Target phosphotransferase, from Desulfovibrionaceae: MSKDNMKKSRFVIDESLRGLIPYFVVHQFDELEIMEKSLKDGNLEEVSRLGHSLKGAAANFCLDPLSKLGVAIQDVSKLGMTDALGSLVAKYRDYLEELKKMQD

Starting design, a 66-residue minibinder: SFALSAEELIEMLRDFAERRAREIIEEAIARFGDNPEEVIRDLISRLRDLADHVRDILTVIIRRHQ

The two are predicted to dock like this:
């Protein structure tokens, strides 16, 4: 009966953009893979650049939670806080998987 | 269910880009309207980013619909 009779998502999809979301998500998975490699290699400048790009791209698509995550990644990268960055990059993957599942 | 063609997707992307570009211009004027140099700097930066994001999505569309 219970606590969740509805599916919940942190994302509200703009209907005029819905057809483009799958292509956005494919591109963002490619960017995420580059970010994961850059983090493993200790290249925080590249992680910061990718975070900035995520911020702008997600904002353009009205995906506010993902855009805020891009801001956090950029800021944490600039501070050199590698420990905190790992969890943020994991959230990036989780958010993209959520968007991918909303297609249908 | 109807699947969108590459042409339909490209038109949708163009319409999005045009709408977003207008919003960016309006936002820049609203924020920096008393300082034309700041307006122009904001426009160049944000419109360049938009073009890059649009190109990235277009590339995926083309790749998947070859």
């Amino acid at each position: 009966m219970s606590k969740d009779n509805m599916k919940k998502s942190r994302f509200v999809i703009d209907e005029s953009l819905r057809g483009l979301i799958p292509y956005f998500v494919v591109h963002q998975f490619d960017e995420l893979e580059i970010m994961e490699k850059s983090l493993k290699d200790g290249n925080l400048e590249e992680v910061s650049r990718l975070g900035h790009s995520l911020k702008g791209a997600a904002a353009n698509f009205c995906l506010d939670p993902l855009s805020k995550l891009g801001v956090a990644i950029q800021d944490v990268s600039k501070l050199g806080m590698t420990d905190a960055l790992g969890s943020l990059v994991a959230k990036y993957r989780d958010y993209l998987e959520e968007l991918k599942k909303m297609q249908d | 269910s109807f699947a969108l063609s590459a042409e339909e997707l490209i038109e949708m992307l163009r319409d999005f880009a045009e709408r977003r570009a207008r919003e960016i211009i309006e936002e820049a004027i609203a924020r920096f309207g008393d300082n034309p140099e700041e307006v122009i700097r904001d426009l160049i930066s944000r419109l360049r980013d938009l073009a890059d994001h649009v190109r990235d999505i277009l590339t995926v569309i083309i790749r998947r619909h070859q």

The site lay on target helices and comprised a largely nonpolar stretch (L17, G19, L20, Y23, F24, V26 and H27) together with G56, A57, N60 and F61. The binder faced it with two helices, helix 1 mainly over target L17 and L20, and helix 2 running from target A57 to Y23. All structures and outcomes below came from computational prediction, and no affinity was measured. Substitutions always refer to the binder.

## Round 1: M12L

Binder M12, in helix 1, rested against target G19 and L20. Incorporating M12L left predicted affinity about the same, and the starting design was retained. Leucine kept the contact with target L20 but no longer reached G19, which suggested that the latter contact contributed little.

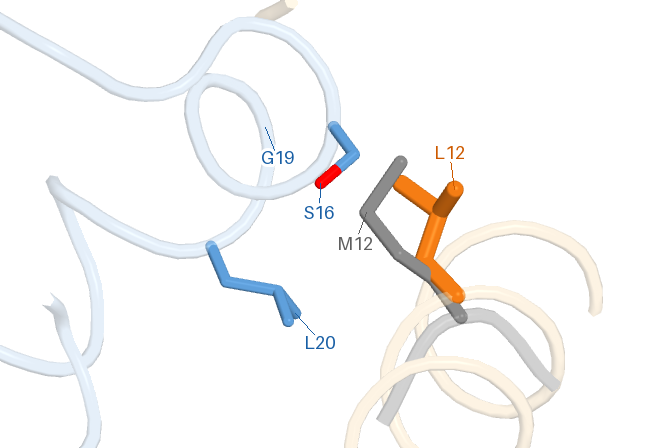
M12L beside target S16, G19 and L20, with the old side chain in gray, the new one in orange and target residues in blue. Here and below, any dashes link polar atoms that lie close in one sampled model; a bond that most other predictions lack is treated as absent in the text.

## Round 2: V60L

Binder V60, in helix 2, sat among target Y23, V26 and H27. The computed binding call for V60L was a large loss. The variant could not be placed reliably on the target, so its contacts were unknown. The longer leucine may not have fitted the space that valine occupied.

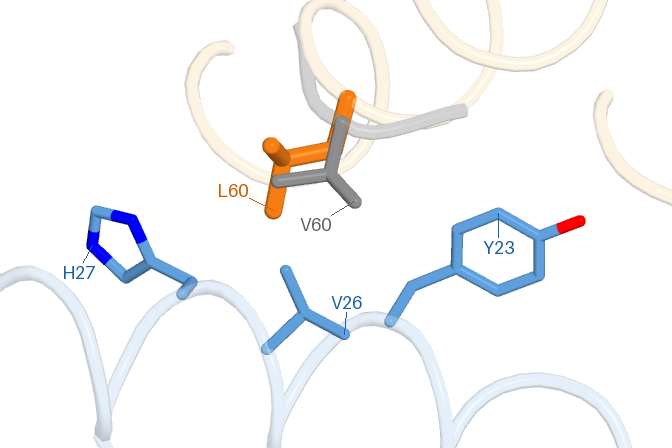
V60L with target Y23, V26 and H27.

## Round 3: R19K/H53Y

In helix 1, binder R19 hydrogen-bonded to target S16. In helix 2, binder H53 lay against target G56 and A57 and hydrogen-bonded to N60. The net prediction for R19K/H53Y was much poorer binding. No dependable binding geometry emerged, and the effect of the shorter lysine could not be separated from that of the bulkier tyrosine.

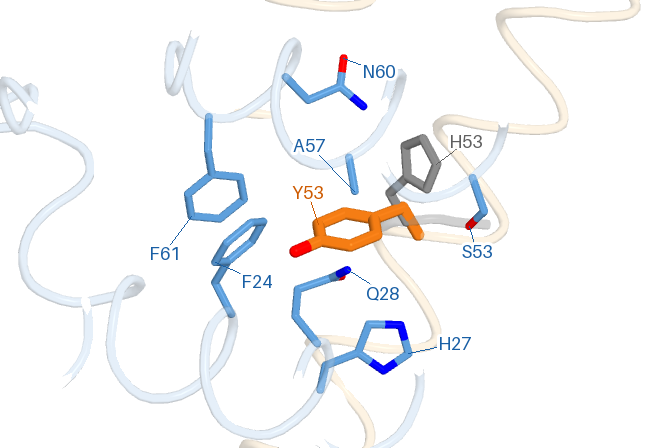
H53Y near target F24, H27, A57, N60 and F61.

## Round 4: D56S/I57F

These neighbours in helix 2 had different roles: D56 touched and hydrogen-bonded to target H27, while I57 met target F24 and F61. Against the best design so far, D56S/I57F lost heavily on predicted affinity. The modelled complex was too uncertain to assign contacts. Phenylalanine may have crowded the target's aromatic rings, although removing the aspartate could also have mattered.

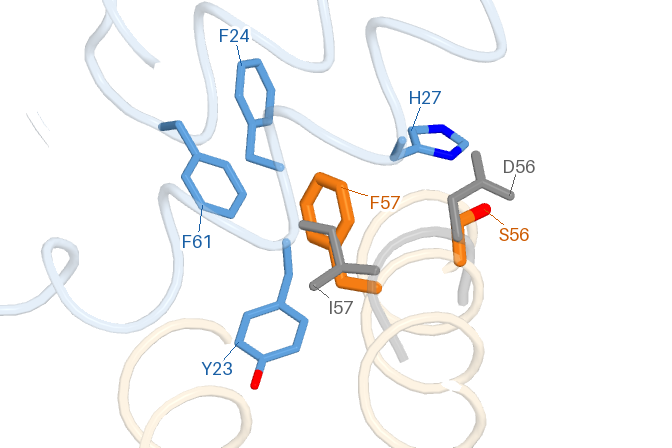
D56S/I57F facing target Y23, F24, H27 and F61.

## Round 5: I61Y/R64W

Binder I61 and R64, near the end of helix 2, both leaned on target Y23. With I61Y/R64W, the complex was predicted to be less stable. Both new rings touched target Y23, and the tryptophan also reached P22 and V26. Binder F16 gained target L20 and binder R63 formed a salt bridge with target D30, while binder H65 lost target Y23. The broader contacts did not explain the decline.

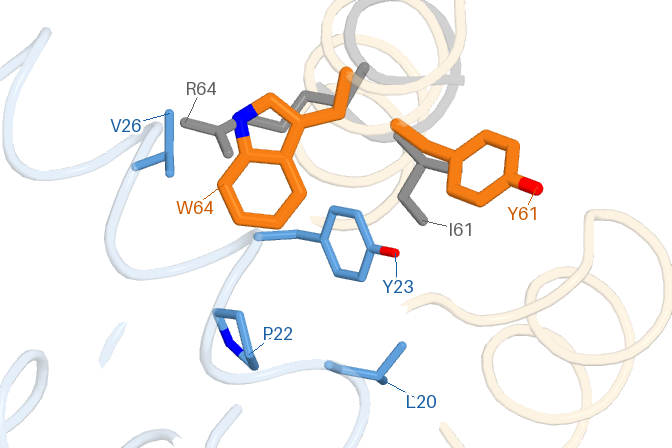
I61Y/R64W alongside target L20, P22, Y23 and V26.

## Round 6: V60M

V60M put a long, flexible side chain in place of the valine contacting target Y23, V26 and H27. With it in place, the binder was expected to bind far worse. Methionine retained target Y23 and H27 but lost V26. Together with V60L, this suggested that the position required valine's compact shape as well as its hydrophobicity.

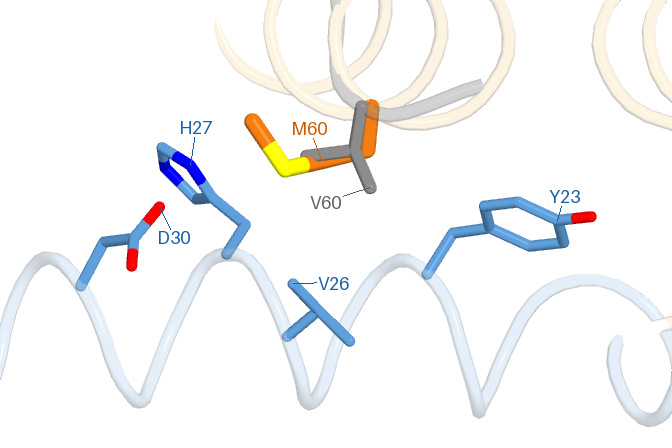
V60M with target Y23, V26, H27 and D30.

## Round 7: H53L

H53L replaced the histidine that lay on target G56 and A57 and hydrogen-bonded to N60. Incorporating it greatly boosted predicted affinity, and the variant became the best design so far. Leucine gave up the hydrogen bond and settled against target F24, A57 and F61. Covering this nonpolar patch with a branched aliphatic side chain was probably worth more than the polar contact.

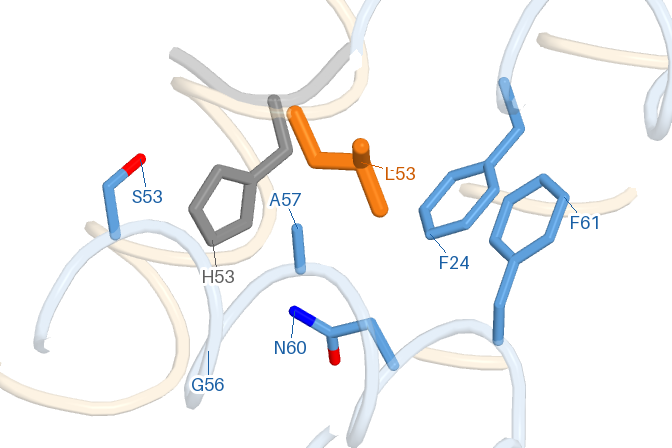
H53L among target F24, G56, A57, N60 and F61.

## Round 8: L9S/I57L

Binder L9, in helix 1, touched target Y23, and binder I57 touched target F24 and F61. The computed binding call for L9S/I57L was a gain, and both substitutions were carried forward. Serine stayed against target Y23 and added a hydrogen bond to it, while leucine reached Y23 as well as F24 and F61. Elsewhere, binder F16 gained target L20, binder D49 hydrogen-bonded to target H52, and binder H65 left target Y23. Either substitution could have helped by engaging the tyrosine more fully.

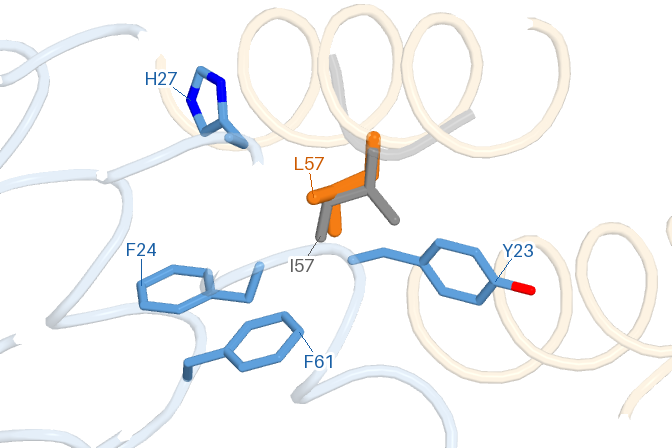
I57L facing target Y23, F24, H27 and F61.

## Round 9: M12Q

M12Q introduced a polar amide where methionine met target G19 and L20. The net prediction was essentially unaffected binding, and methionine was kept. Glutamine touched only target L20, and the hydrogen bond from binder D49 to target H52 disappeared. Having accepted both leucine and glutamine, position 12 appeared fairly indifferent to polarity.

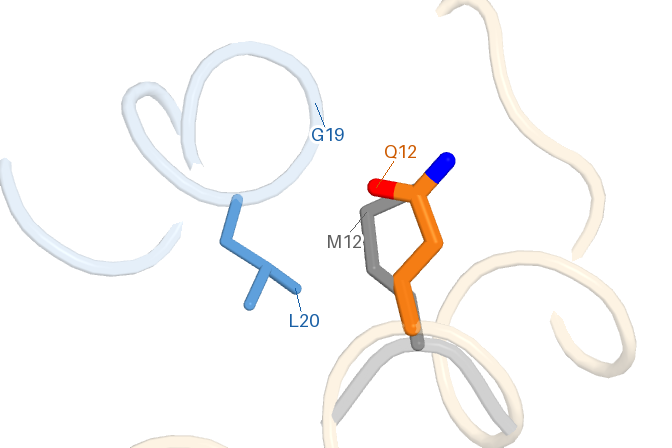
M12Q beside target G19 and L20.

## Round 10: L50Q/V60H

In helix 2, L50 contacted target N60, and V60 contacted target Y23, V26 and H27. Against the best design so far, L50Q/V60H lost by a wide margin on predicted affinity. Both new residues kept those partners, and glutamine added a hydrogen bond to target N60, although binder D49 lost target G56. A large polar ring at position 60 was a likely cause, given the earlier replacements of valine, but L50Q may have shared the cost.

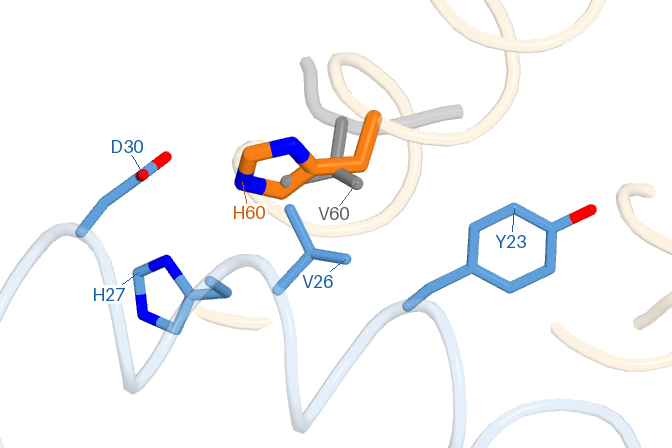
V60H with target Y23, V26, H27 and D30.

## Round 11: L4Y/R64E

Binder L4, in the N-terminal loop, only grazed target G19 and Y23, whereas binder R64 lay against Y23. Once the binder acquired L4Y/R64E, the modelled complex was more stable, and this became the best design so far. Tyrosine remained as peripheral as leucine, glutamate just brushed target V26, and binder H65 regained target Y23. Removing arginine may have made room for that histidine, but the sparse contacts did not establish which substitution helped.

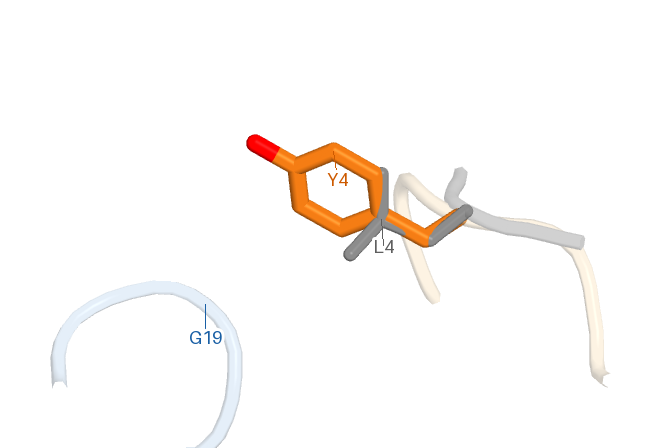
L4Y near target G19.

## Round 12: F2L/L53Y

Binder F2, in the loop, covered target P22 and Y23, and binder L53 covered target F24, A57 and F61. With F2L/L53Y in place, the binder was expected to bind much worse. L2 made no lasting contact. Binder Y53 kept target A57 and F61 but exchanged F24 for H27. Binder D49, L50 and L57 lost target G56, N60 and F24, respectively, though binder E64 gained target Y23. The bulky tyrosine may have disturbed the seating of helix 2, with the detached loop possibly adding to the loss.

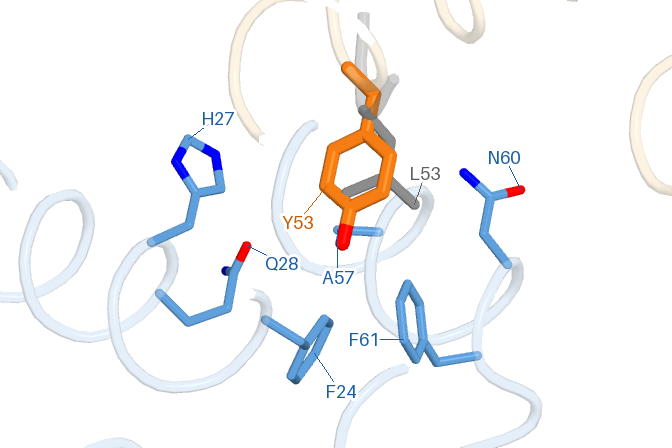
L53Y among target F24, H27, A57, N60 and F61.

## Round 13: I61K

I61K placed a positive charge where isoleucine met target Y23. Incorporating it sharply reduced predicted affinity. Lysine still touched target Y23, and binder Y4 gained target G19, so the contacts alone did not account for the result. Partly burying a charge in place of a branched nonpolar side chain was a plausible penalty.

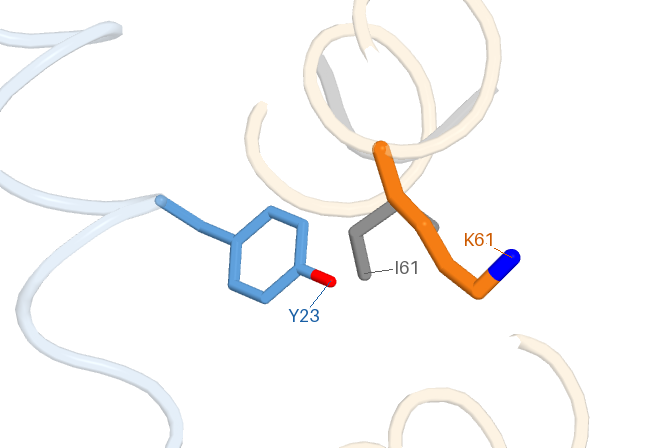
I61K beside target Y23.

## Round 14: S9A/R20H

In helix 1, S9 hydrogen-bonded to target Y23, and R20 to target N60. The computed binding call for S9A/R20H was a loss. Alanine still touched target Y23 but lacked the hydroxyl needed for the bond. Histidine bonded to the backbone of target N60, a residue that binder L53 now also contacted. Either altered polar interaction could have been responsible.

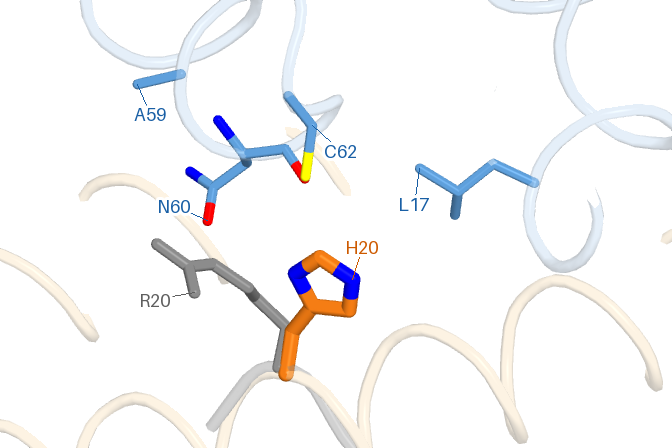
R20H near target L17, A59, N60 and C62.

## Round 15: L53D

L53D exchanged the leucine on target F24, A57 and F61 for an acid of similar shape. The net prediction was poorer binding. Aspartate kept target A57 and hydrogen-bonded to N60 but left both phenylalanines. Binder D49, L50 and L57 lost target G56, N60 and H27, respectively, while binder Y4 gained target G19 and binder D56 hydrogen-bonded to target H27. The new hydrogen bonds apparently could not make up for the lost nonpolar packing.

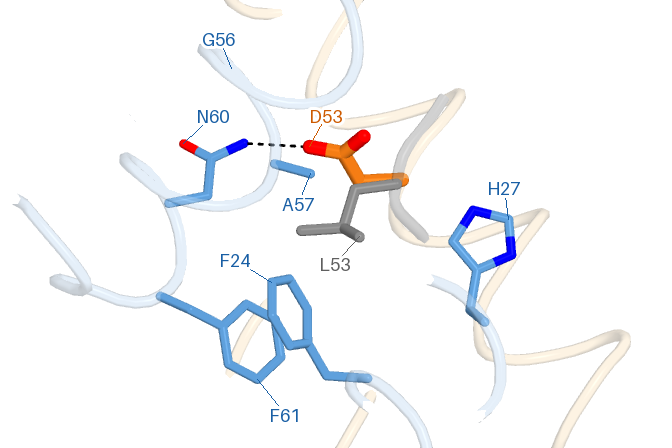
L53D with target F24, H27, G56, A57, N60 and F61.

## Round 16: L53V/D56G

This pair shortened binder L53, on target F24, A57 and F61, and removed the side chain of binder D56, which rested on target H27. Against the best design so far, L53V/D56G roughly tied on predicted affinity and was not adopted. Valine preserved leucine's partners, whereas glycine scarcely reached target H27. Unless the two effects cancelled, a smaller branched residue sufficed at position 53 and the aspartate contributed little.

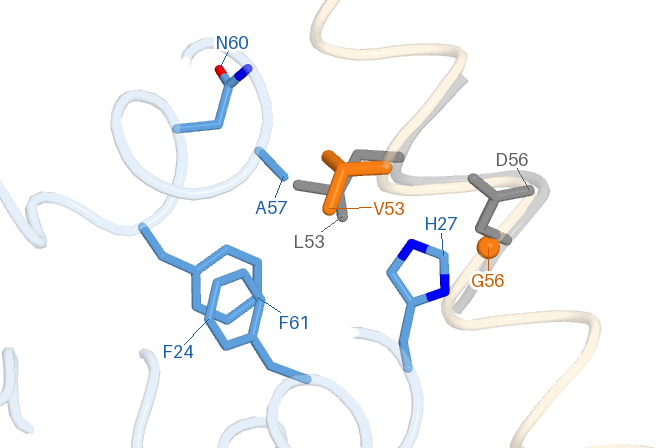
L53V/D56G facing target F24, H27, A57, N60 and F61.

## Round 17: D49N/L57S

Binder D49, in helix 2, hydrogen-bonded to target H52 and touched G56, while binder L57 lay among target Y23, F24, H27 and F61. With D49N/L57S, the complex was predicted to be far less stable. Asparagine kept only target G56, and serine made marginal contact with Y23 and F61. Binder L53 shifted from target A57 to N60, binder Y4 gained target G19, and binder D56 bonded to target H27. Vacating the aromatic cluster probably hurt, although the lost bond to target H52 may have contributed.

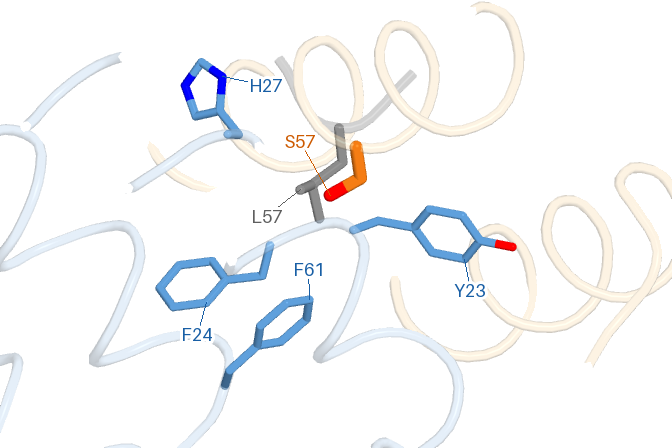
L57S among target Y23, F24, H27 and F61.

## Round 18: D49Y/L50I

Binder D49 engaged target H52 and G56, and the adjacent L50 met target N60. With D49Y/L50I in place, the binder was expected to bind worse. Tyrosine retained target G56 without the bond to H52, isoleucine retained N60, and binder L53 lost target F24. Added bulk or altered branching may have eased helix 2 off the nonpolar patch, but neither substitution was tested alone.

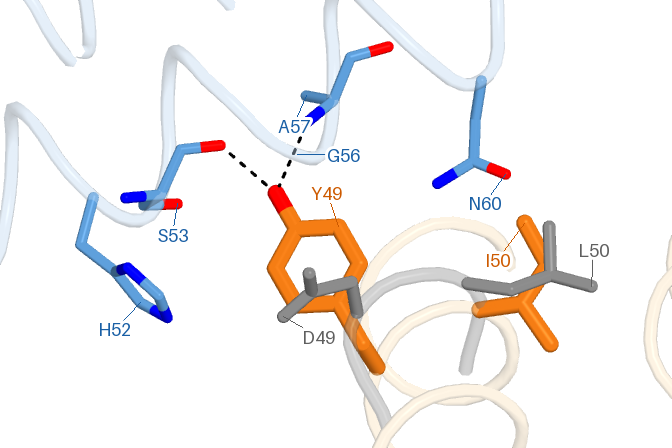
D49Y/L50I alongside target H52, S53, G56, A57 and N60.

## Round 19: L53M

L53M put an unbranched hydrophobic residue where leucine met target F24, A57 and F61. Incorporating it reduced predicted affinity. Methionine touched target A57, N60 and F61 but missed F24. Binder L50 lost target N60, and binder L57 lost target H27, which instead hydrogen-bonded to binder D56. Shape thus seemed to matter, since only leucine and valine had packed against target F24 from this position.

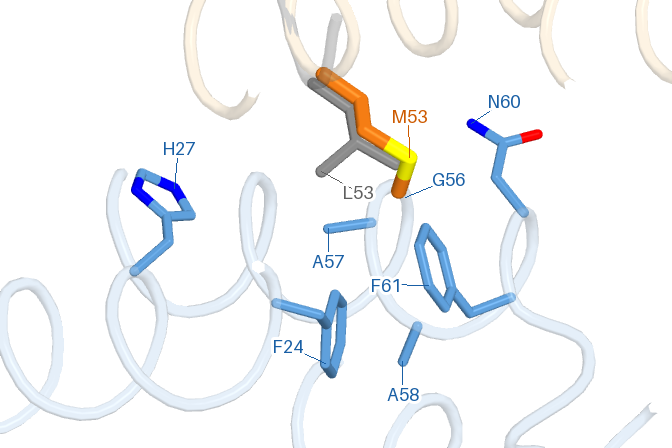
L53M near target F24, H27, A57, N60 and F61.

## Final design and preferences of the site

The best design overall came from round 11. It carried L4Y/L9S/H53L/I57L/R64E and was predicted to bind far better than the starting design, with a confidently modelled interface.

Final sequence: SFAYSAEESIEMLRDFAERRAREIIEEAIARFGDNPEEVIRDLISRLRDLADLVRDLLTVIIREHQ

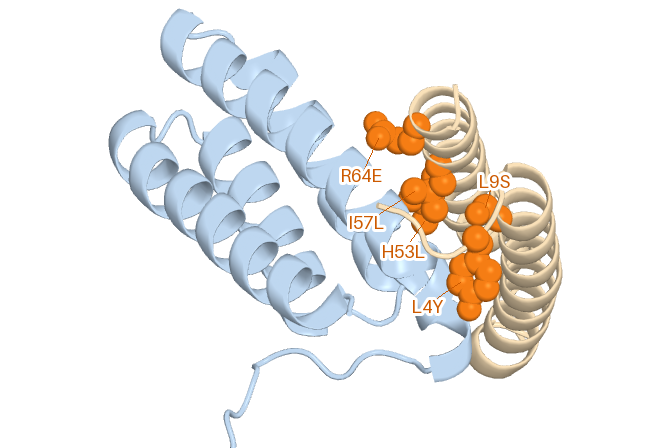
The final complex, with the target in pale blue, the binder in pale orange and side chains that differ from the start as orange spheres.

The predictions favored branched aliphatic side chains along binder helix 2, matched in size to the target's aromatic surface. Position 53 was best served by leucine, or possibly valine, against target F24, A57 and F61, and H53L was the only gain traceable to a single substitution. Leucine at 57 filled the space among target Y23, F24, H27 and F61. Valine at 60 fitted target Y23, V26 and H27, and isoleucine at 61 supported Y23. Binder F16 and L13, which were never varied, extended this nonpolar face over target L17 and L20, and binder F2 covered target P22 and Y23.

Around this core, the favored design made hydrogen bonds from binder S9 and H65 to target Y23, and from binder R19, R20 and D49 to target S16, N60 and H52, respectively. Binder R63 formed a salt bridge with target D30. The individual worth of these bonds was not isolated, and binder positions 12 and 56 appeared tolerant of change.

The predictions disfavored enlarging binder V60, placing aspartate or methionine at 53, and placing lysine at 61. On the less direct evidence of paired substitutions, they also disfavored aromatic rings at 53, 57 or 61 and serine at 57. Overall, they favored close nonpolar fit at the centre of the site over additional hydrogen bonds there.